Changing an antibody Fv against a bacterial GIY-YIG nuclease family protein

The starting design is an antibody Fv, modelled with both chains against a bacterial GIY-YIG nuclease family protein.

Target: MDRRQQAEERKRVFSQRYVYLLRCSDGSLYCGISSDPEARLKQHNYGVGAKYTRSRRPCQLVYTEGPYEYGRALSREAAVKKMTKAEKERLLDTTKNRC

Starting Fv: VH: QVQLVQSGAEVKKPGASVKVSCKASGYSFTDYRISWVRQAPGQGLEWMGVINYGGYKKYAQKLQGRVTMTTDTSTSTAYMELRSLRSDDTAVYYCARLKLNRLSVWGQGTTVTVSS VL: DIQMTQSPSSLSASVGDRVTITCRASEDIGLNLSWYQQKPGKAPKLLIYAASTLQTGVPSRFSGSGSGTDFTLTISSLQPEDFATYYCQQGFGRTTFGQGTKLEIK

Predicted starting complex, target first:
Amino acid sequence: MDRRQQAEERKRVFSQRYVYLLRCSDGSLYCGISSDPEARLKQHNYGVGAKYTRSRRPCQLVYTEGPYEYGRALSREAAVKKMTKAEKERLLDTTKNRC
Amino acid sequence: QVQLVQSGAEVKKPGASVKVSCKASGYSFTDYRISWVRQAPGQGLEWMGVINYGGYKKYAQKLQGRVTMTTDTSTSTAYMELRSLRSDDTAVYYCARLKLNRLSVWGQGTTVTVSS
Amino acid sequence: DIQMTQSPSSLSASVGDRVTITCRASEDIGLNLSWYQQKPGKAPKLLIYAASTLQTGVPSRFSGSGSGTDFTLTISSLQPEDFATYYCQQGFGRTTFGQGTKLEIK
Repeated sequence: MDRRQQAEERKRVFSQRYVYLLRCSDGSLYCGISSDPEARLKQHNYGVGAKYTRSRRPCQLVYTEGPYEYGRALSREAAVKKMTKAEKERLLDTTKNRC
Repeated sequence: QVQLVQSGAEVKKPGASVKVSCKASGYSFTDYRISWVRQAPGQGLEWMGVINYGGYKKYAQKLQGRVTMTTDTSTSTAYMELRSLRSDDTAVYYCARLKLNRLSVWGQGTTVTVSS
Repeated sequence: DIQMTQSPSSLSASVGDRVTITCRASEDIGLNLSWYQQKPGKAPKLLIYAASTLQTGVPSRFSGSGSGTDFTLTISSLQPEDFATYYCQQGFGRTTFGQGTKLEIK
């Protein structure tokens, strides 16, 4: 892969995002967006993620969606953040998504 | 280095159960989920389910009630148990490491034969 | 569940040919599409993920494209070791695989 192709691939990957849910230690669900939710989980559990998760460690990655292009991922994150806890739980464990 | 090693082949009669093990090495077991996929002779890949170390799991709808997936983090091992076996459960059973939404590393497969 | 439909189910081709395999999802899955290669008696091997990203160690003659519902795997110049069965896969919700495409030597 030449230098131009490598640069183009990095730009494409940089623009992709996943929407993810963490199960926090208090049983709550945290929604975030990241190019690498598995790496981001480590940051959350190390205490450099978000204020919400810092006091609720350890967290578990329980759901990922995507990847999507950046703008679409932002819209989806906003939609998931507006969900109630019951709606987020259905995303994890409904017959449509999970058992 | 990253490796999933499965238990050996099994021959079972209809109505029995089988439990296949999948031992992970070369990575932090709790960083990724494990999926199970089976393949009947001459057929395609059929997803069976996924489990994470925190106990969250999701099974294929067709297998609800017959399958149980568990993990043992102290031995870095995942297990899949299929009960009430039928002849059409004859397949190669694979475990695979789920990295985000892709199956990045696969075990060698465990042949399960169900015959009377 | 999201159904994944591959086309064709099988094809014959010669070394050096350009081969195209398609995969259609029953609903929009964004870029959530992976391709696997499987040879007889072996576990599947990940080739491409996120629709177009090559897995480490996969030759550059393999490429993927598409988003939403329509996806393509292309082999630009077929090699003897590429004769295998290919599967697409989505992991949105419950994981589903396409039915497979068997690529045979002509």

Residues marked heavy or light are the antibody's, numbered sequentially along each chain; all others are the target's. Heavy CDR-H1 meets helical Glu38 and Lys42, CDR-H2 lies against the strand at Gln60 to Val62, and CDR-H3 reaches Tyr18, Pro37, Glu38 and Thr64. Light CDR-L1 covers Gly66 and Pro67, with light Asp28 forming a salt bridge to Arg72.

All structures and effects of changes here are computed, not measured. Each variant is compared with the parent sequence, meaning the best design so far.

1. The variant with heavy Y32F, Y56E and K99Y plus light N32Y has far lower predicted affinity than the parent sequence and is dropped. In the parent, heavy Tyr32 rests on Glu38, heavy Tyr56 hydrogen-bonds to Arg23, and light Asn32 touches Gly66. No reliable pose emerges, so the loss cannot be traced.

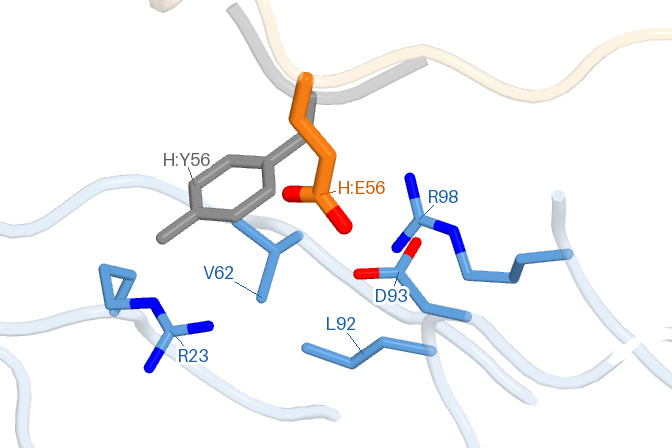
Heavy Y56E laid onto the parent's pose near Arg23 and Val62, with the old side chain gray, the new one orange and target residues blue. In every panel, a dashed line is a polar contact in that particular model; only those that persist from model to model count as bonds in the text.

2. With heavy Y56D alone, affinity is expected to stay put, so the parent sequence stands. This CDR-H2 aspartate swaps tyrosine's hydrogen bond to Arg23 for a salt bridge and still touches Val62. It also sits near Glu89, whose like charge may cancel the benefit.

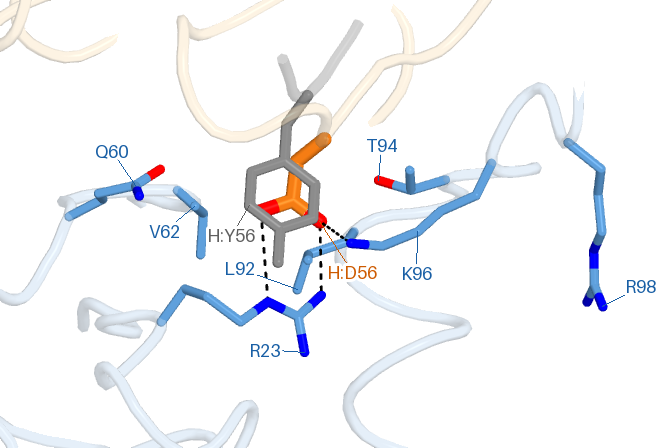
Heavy Y56D with Arg23, Gln60 and Val62.

3. After heavy Y56D and L100M plus light N32S and T53S, the binder shows a large predicted gain, and this becomes the parent sequence. The pose shifts. Heavy Met100 in CDR-H3 keeps leucine's packing on Tyr18, Pro37 and Glu38 and adds Thr64, while light Ser32 in CDR-L1 hydrogen-bonds to the Gly66 backbone. Heavy Asp56 has no stable contact, and light Ser53 stays peripheral. Methionine's flexible reach and serine's compact hydroxyl plausibly help, but neither is tested alone.

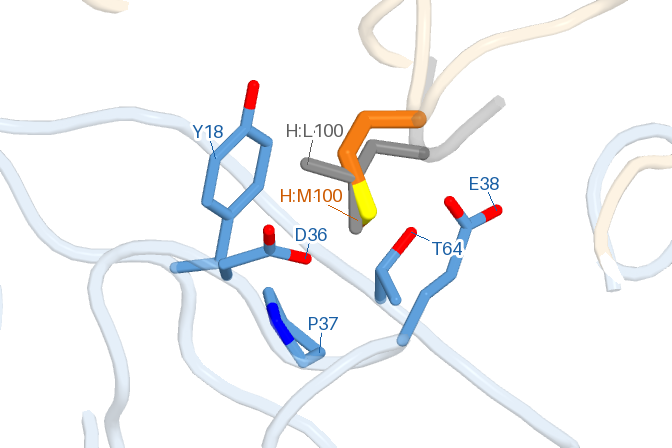
Heavy L100M with Tyr18, Pro37, Glu38 and Thr64.

4. With light G30K in place, the modelled binder underperforms the parent sequence, which stays. Glycine in this CDR-L1 position only grazes Pro67, Tyr68 and Arg72. Lysine packs against the last two but brings positive charge beside Arg72, a likely penalty. The pose moves, and light Phe92 loses Gly66 and Tyr68.

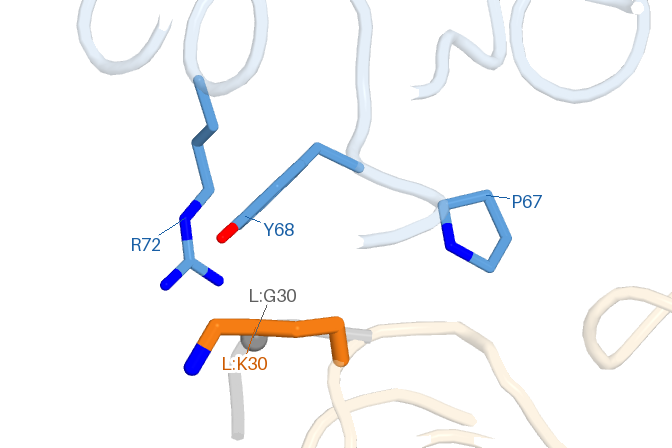
Light G30K with Pro67, Tyr68 and Arg72.

5. The light G30A variant has increased predicted affinity and becomes the parent sequence. Alanine packs on Tyr68, and a shift in pose brings heavy Tyr53 onto Leu61. A methyl group seems to supply useful contact without lysine's repulsion.

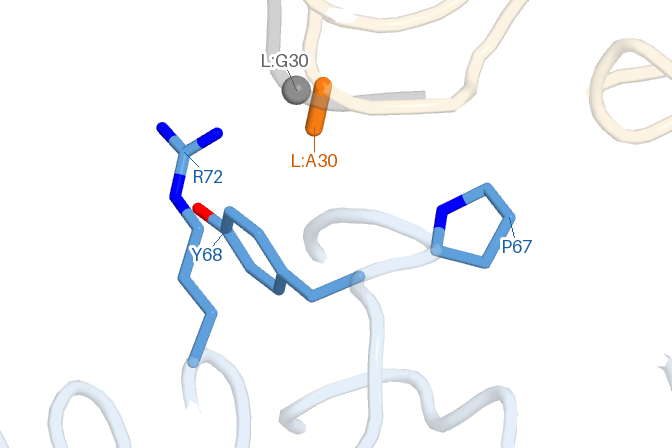
Light G30A with Pro67, Tyr68 and Arg72.

6. Given heavy D31Y and K99R plus light A30G and S32N, predicted affinity holds about level, and the parent sequence is kept. Heavy Tyr31 trades the Lys42 salt bridge for packing on Leu41 and Lys42. Heavy Arg99 retains lysine's bridge to Asp36 and adds Glu38. The light reversions give up the Tyr68 packing and Gly66 hydrogen bond, so gains and losses may balance in the shifted pose.

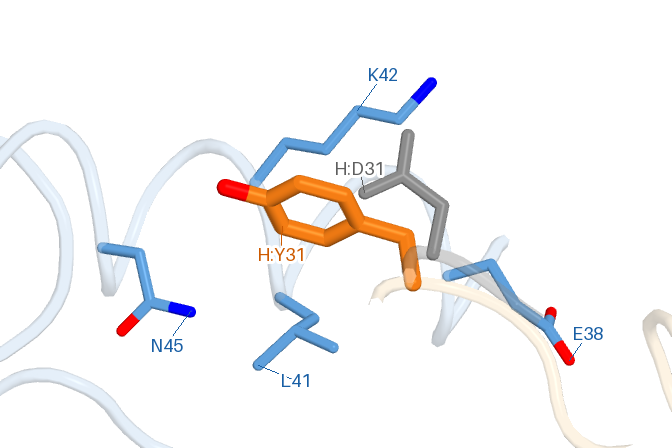
Heavy D31Y near Leu41 and Lys42, with the old binder laid onto the new pose.

7. After heavy N101S plus light D28S, S32L and R94Q, the binder shows a large predicted loss, and the changes are discarded. They replace side chains that bond to Tyr18 and Gly66 (heavy Asn101), Arg72 (light Asp28) and Gly66 again (light Ser32). Losing these together could be costly, but there is no trustworthy pose to check.

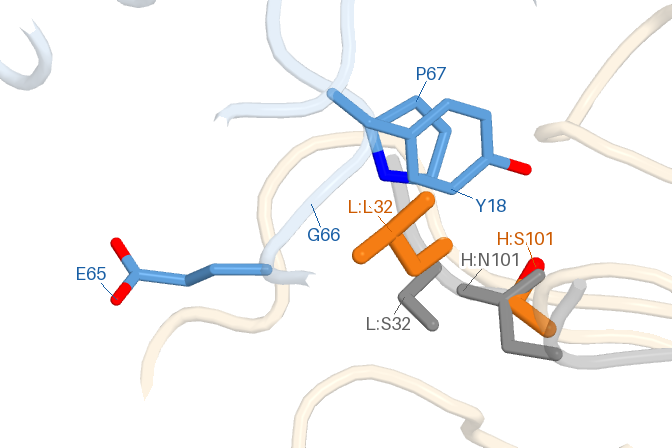
Heavy N101S and light S32L laid onto the parent's pose near Tyr18 and Gly66.

8. With light A30Y, the binder appears in the model to match the parent sequence, so alanine stays. The ring packs on Arg72 as well as Tyr68, showing there is room for bulk. However, the pose shifts and heavy Tyr53 loses Glu38 and Leu61, perhaps offsetting the new contacts.

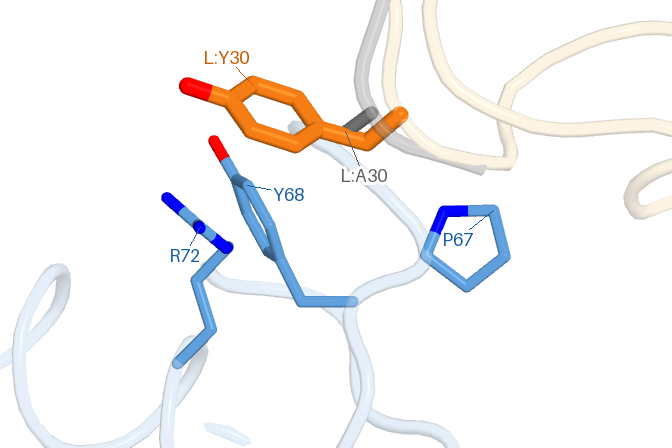
Light A30Y with Pro67, Tyr68 and Arg72.

9. The light S52M variant roughly matches the parent sequence in predicted affinity and is not kept. This CDR-L2 serine only brushes Gln16, and methionine finds no lasting partner, suggesting the position matters little here.

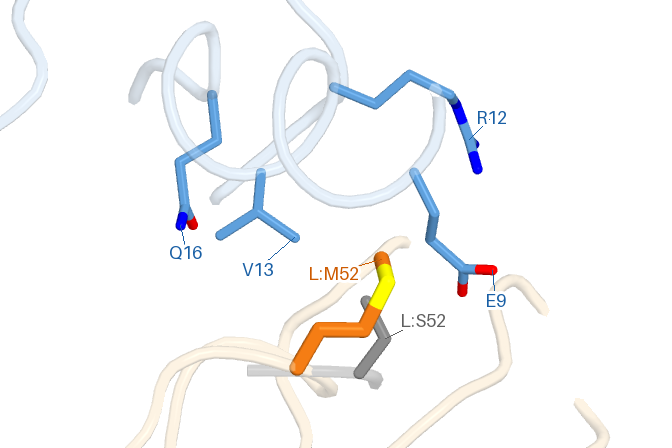
Light S52M with Arg12, Val13 and Gln16.

10. With heavy R33K plus light L31E, S32D and R94V, expected affinity falls sharply, so the parent sequence stands. Light Glu31 keeps leucine's backbone bond to Pro67 but loses Tyr68 and Glu69, and light Asp32 lacks serine's bond to Gly66. Heavy Lys33 and light Val94 gain contacts at Cys99 and Thr95, while CDR-H1 loses Glu38 and Lys42 as the pose shifts. Two acids may suit the Gly66 to Glu69 loop poorly, though neither is isolated.

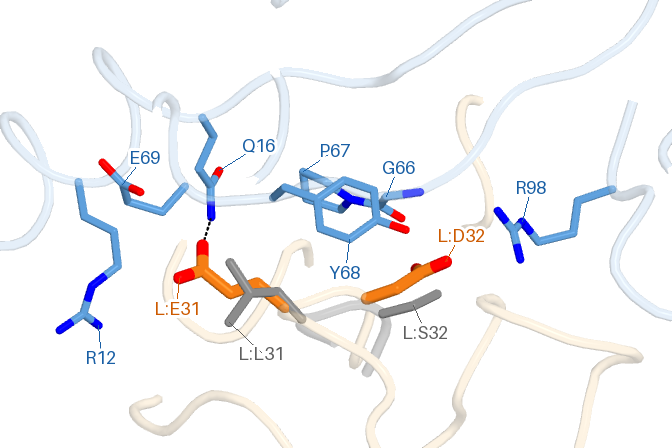
Light L31E and S32D with Gln16, Gly66, Pro67, Tyr68 and Glu69.

11. After heavy Y32D, the binder shows a predicted loss against the parent sequence, and tyrosine stays. Its CDR-H1 ring lies on Glu38, whereas the shorter aspartate holds no contact and would likely be repelled there. The shifted pose also breaks the bridge from heavy Lys99 to Asp36.

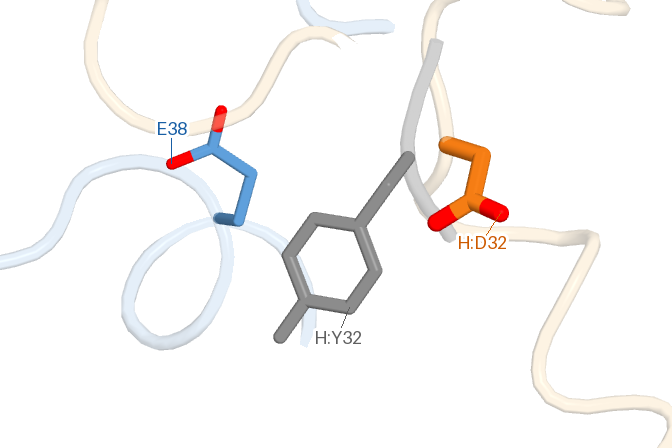
Heavy Y32D with Glu38.

12. With heavy M100L plus light A30D, S32T and S53T, the modelled binder falls far short of the parent sequence and is set aside. The changes disturb the packing around Tyr18, the Tyr68 contact and the Gly66 hydrogen bond site together. Without a dependable pose, no one change can be blamed.

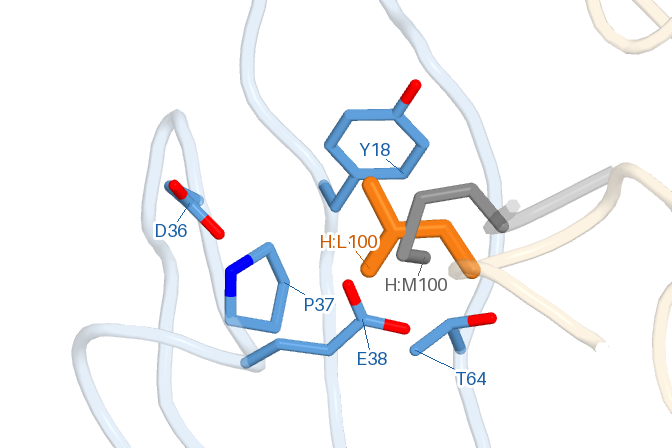
Heavy M100L with Tyr18, Pro37, Glu38 and Thr64.

13. The heavy Y53D variant has decreased predicted affinity and is dropped. In the parent sequence, this CDR-H2 tyrosine hydrogen-bonds to Glu38 and packs on Leu61 and Val62. Aspartate does neither, probably being too short and unsuitably charged. Heavy Lys99 also loses Asp36, and heavy Asn101 loses Tyr18.

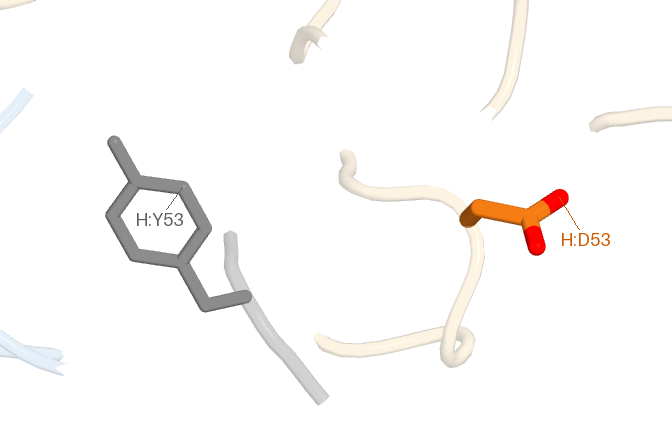
Heavy Y53D, with the old binder laid onto the new pose and no target residue close enough to draw.

14. Given heavy Y53I, affinity is expected to decrease, so the parent sequence remains. Isoleucine also makes no stable contact, and heavy Asn101 again loses Tyr18. Since an uncharged replacement suffers too, tyrosine's reach and hydroxyl are probably what count.

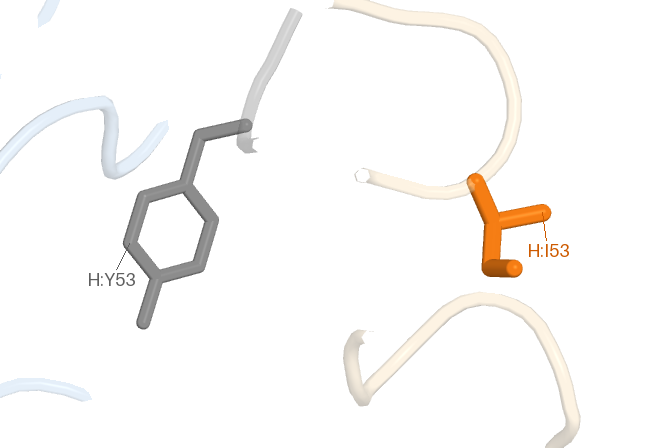
Heavy Y53I, with the old binder laid onto the new pose and no target residue near enough to show.

15. After heavy L98T and R102Y plus light S32Y and G91S, the binder shows a large predicted loss, leaving the parent sequence in place. Heavy Leu98 packs on Cys99 in the parent, while heavy Arg102 and light Gly91 are marginal. A tyrosine at light 32 might crowd Gly66, but no credible pose is available to confirm it.

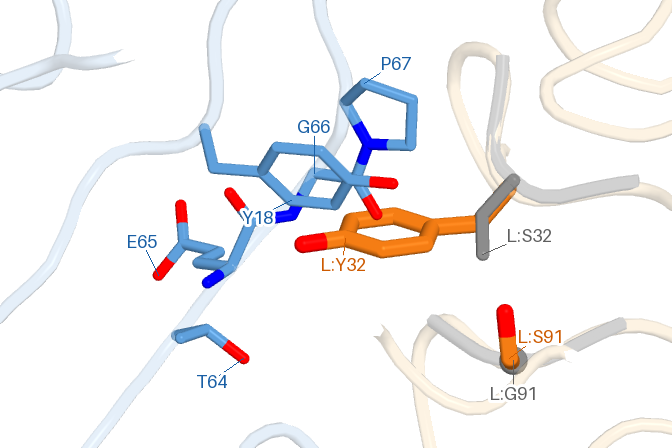
Light S32Y and G91S laid onto the parent's pose near Glu65, Gly66 and Pro67.

16. With heavy N52Y and M100N plus light A30D and S32N, the modelled binder does far worse than the parent sequence and is not kept. Heavy Tyr52 gains Val62, light Asp30 bridges to Arg72, and light Asn32 still bonds to Gly66. But polar heavy Asn100 loses methionine's packing on Pro37, Glu38 and Thr64, and heavy Tyr53 loses Glu38 and Leu61 in the shifted pose. The lost packing may outweigh the new bonds.

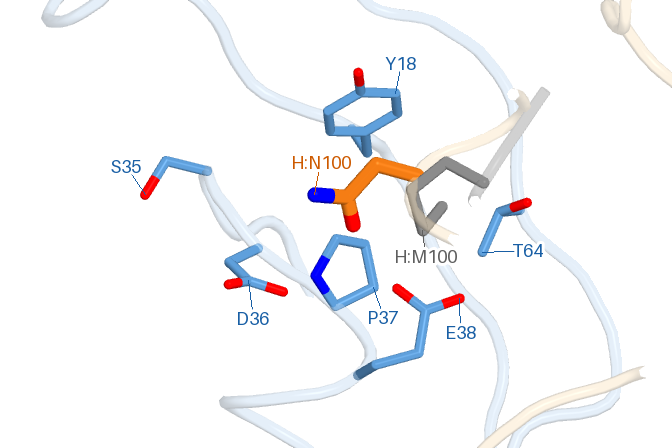
Heavy M100N with Tyr18, Pro37, Glu38 and Thr64.

The best design is variant 5, carrying heavy Y56D and L100M with light G30A, N32S and T53S. Its predicted binding is far better than the start's, though the modelled interface is only moderately confident.

Final Fv: VH: QVQLVQSGAEVKKPGASVKVSCKASGYSFTDYRISWVRQAPGQGLEWMGVINYGGDKKYAQKLQGRVTMTTDTSTSTAYMELRSLRSDDTAVYYCARLKMNRLSVWGQGTTVTVSS VL: DIQMTQSPSSLSASVGDRVTITCRASEDIALSLSWYQQKPGKAPKLLIYAASSLQTGVPSRFSGSGSGTDFTLTISSLQPEDFATYYCQQGFGRTTFGQGTKLEIK

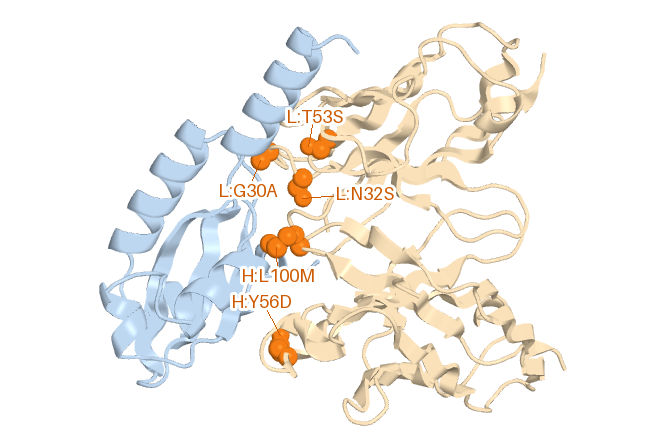
The whole final complex, with the target pale blue, the binder pale orange and side chains that differ from the start as orange spheres.

The predictions favor a heavy chain gathered around Glu38. Single changes support tyrosine at heavy 32 for packing and at heavy 53 to link Glu38 with Leu61 and Val62. With less direct evidence, they favor a flexible hydrophobic residue at heavy 100 across Tyr18, Pro37 and Thr64, and asparagine at heavy 101 bonding to Tyr18 and Gly66.

Along the Gly66 to Glu69 loop, they favor an uncharged side chain at light 30, where alanine is enough. The best design pairs it with hydrophobic light Leu31 and small, polar light Ser32. Heavy Asp31, heavy Lys99 and light Asp28 complement Lys42, Asp36 and Arg72, though no variant tests those bridges alone.

The predictions argue against lysine beside Arg72, aspartate at heavy 32 or 53, and plain hydrophobic contact as a substitute for heavy Tyr53.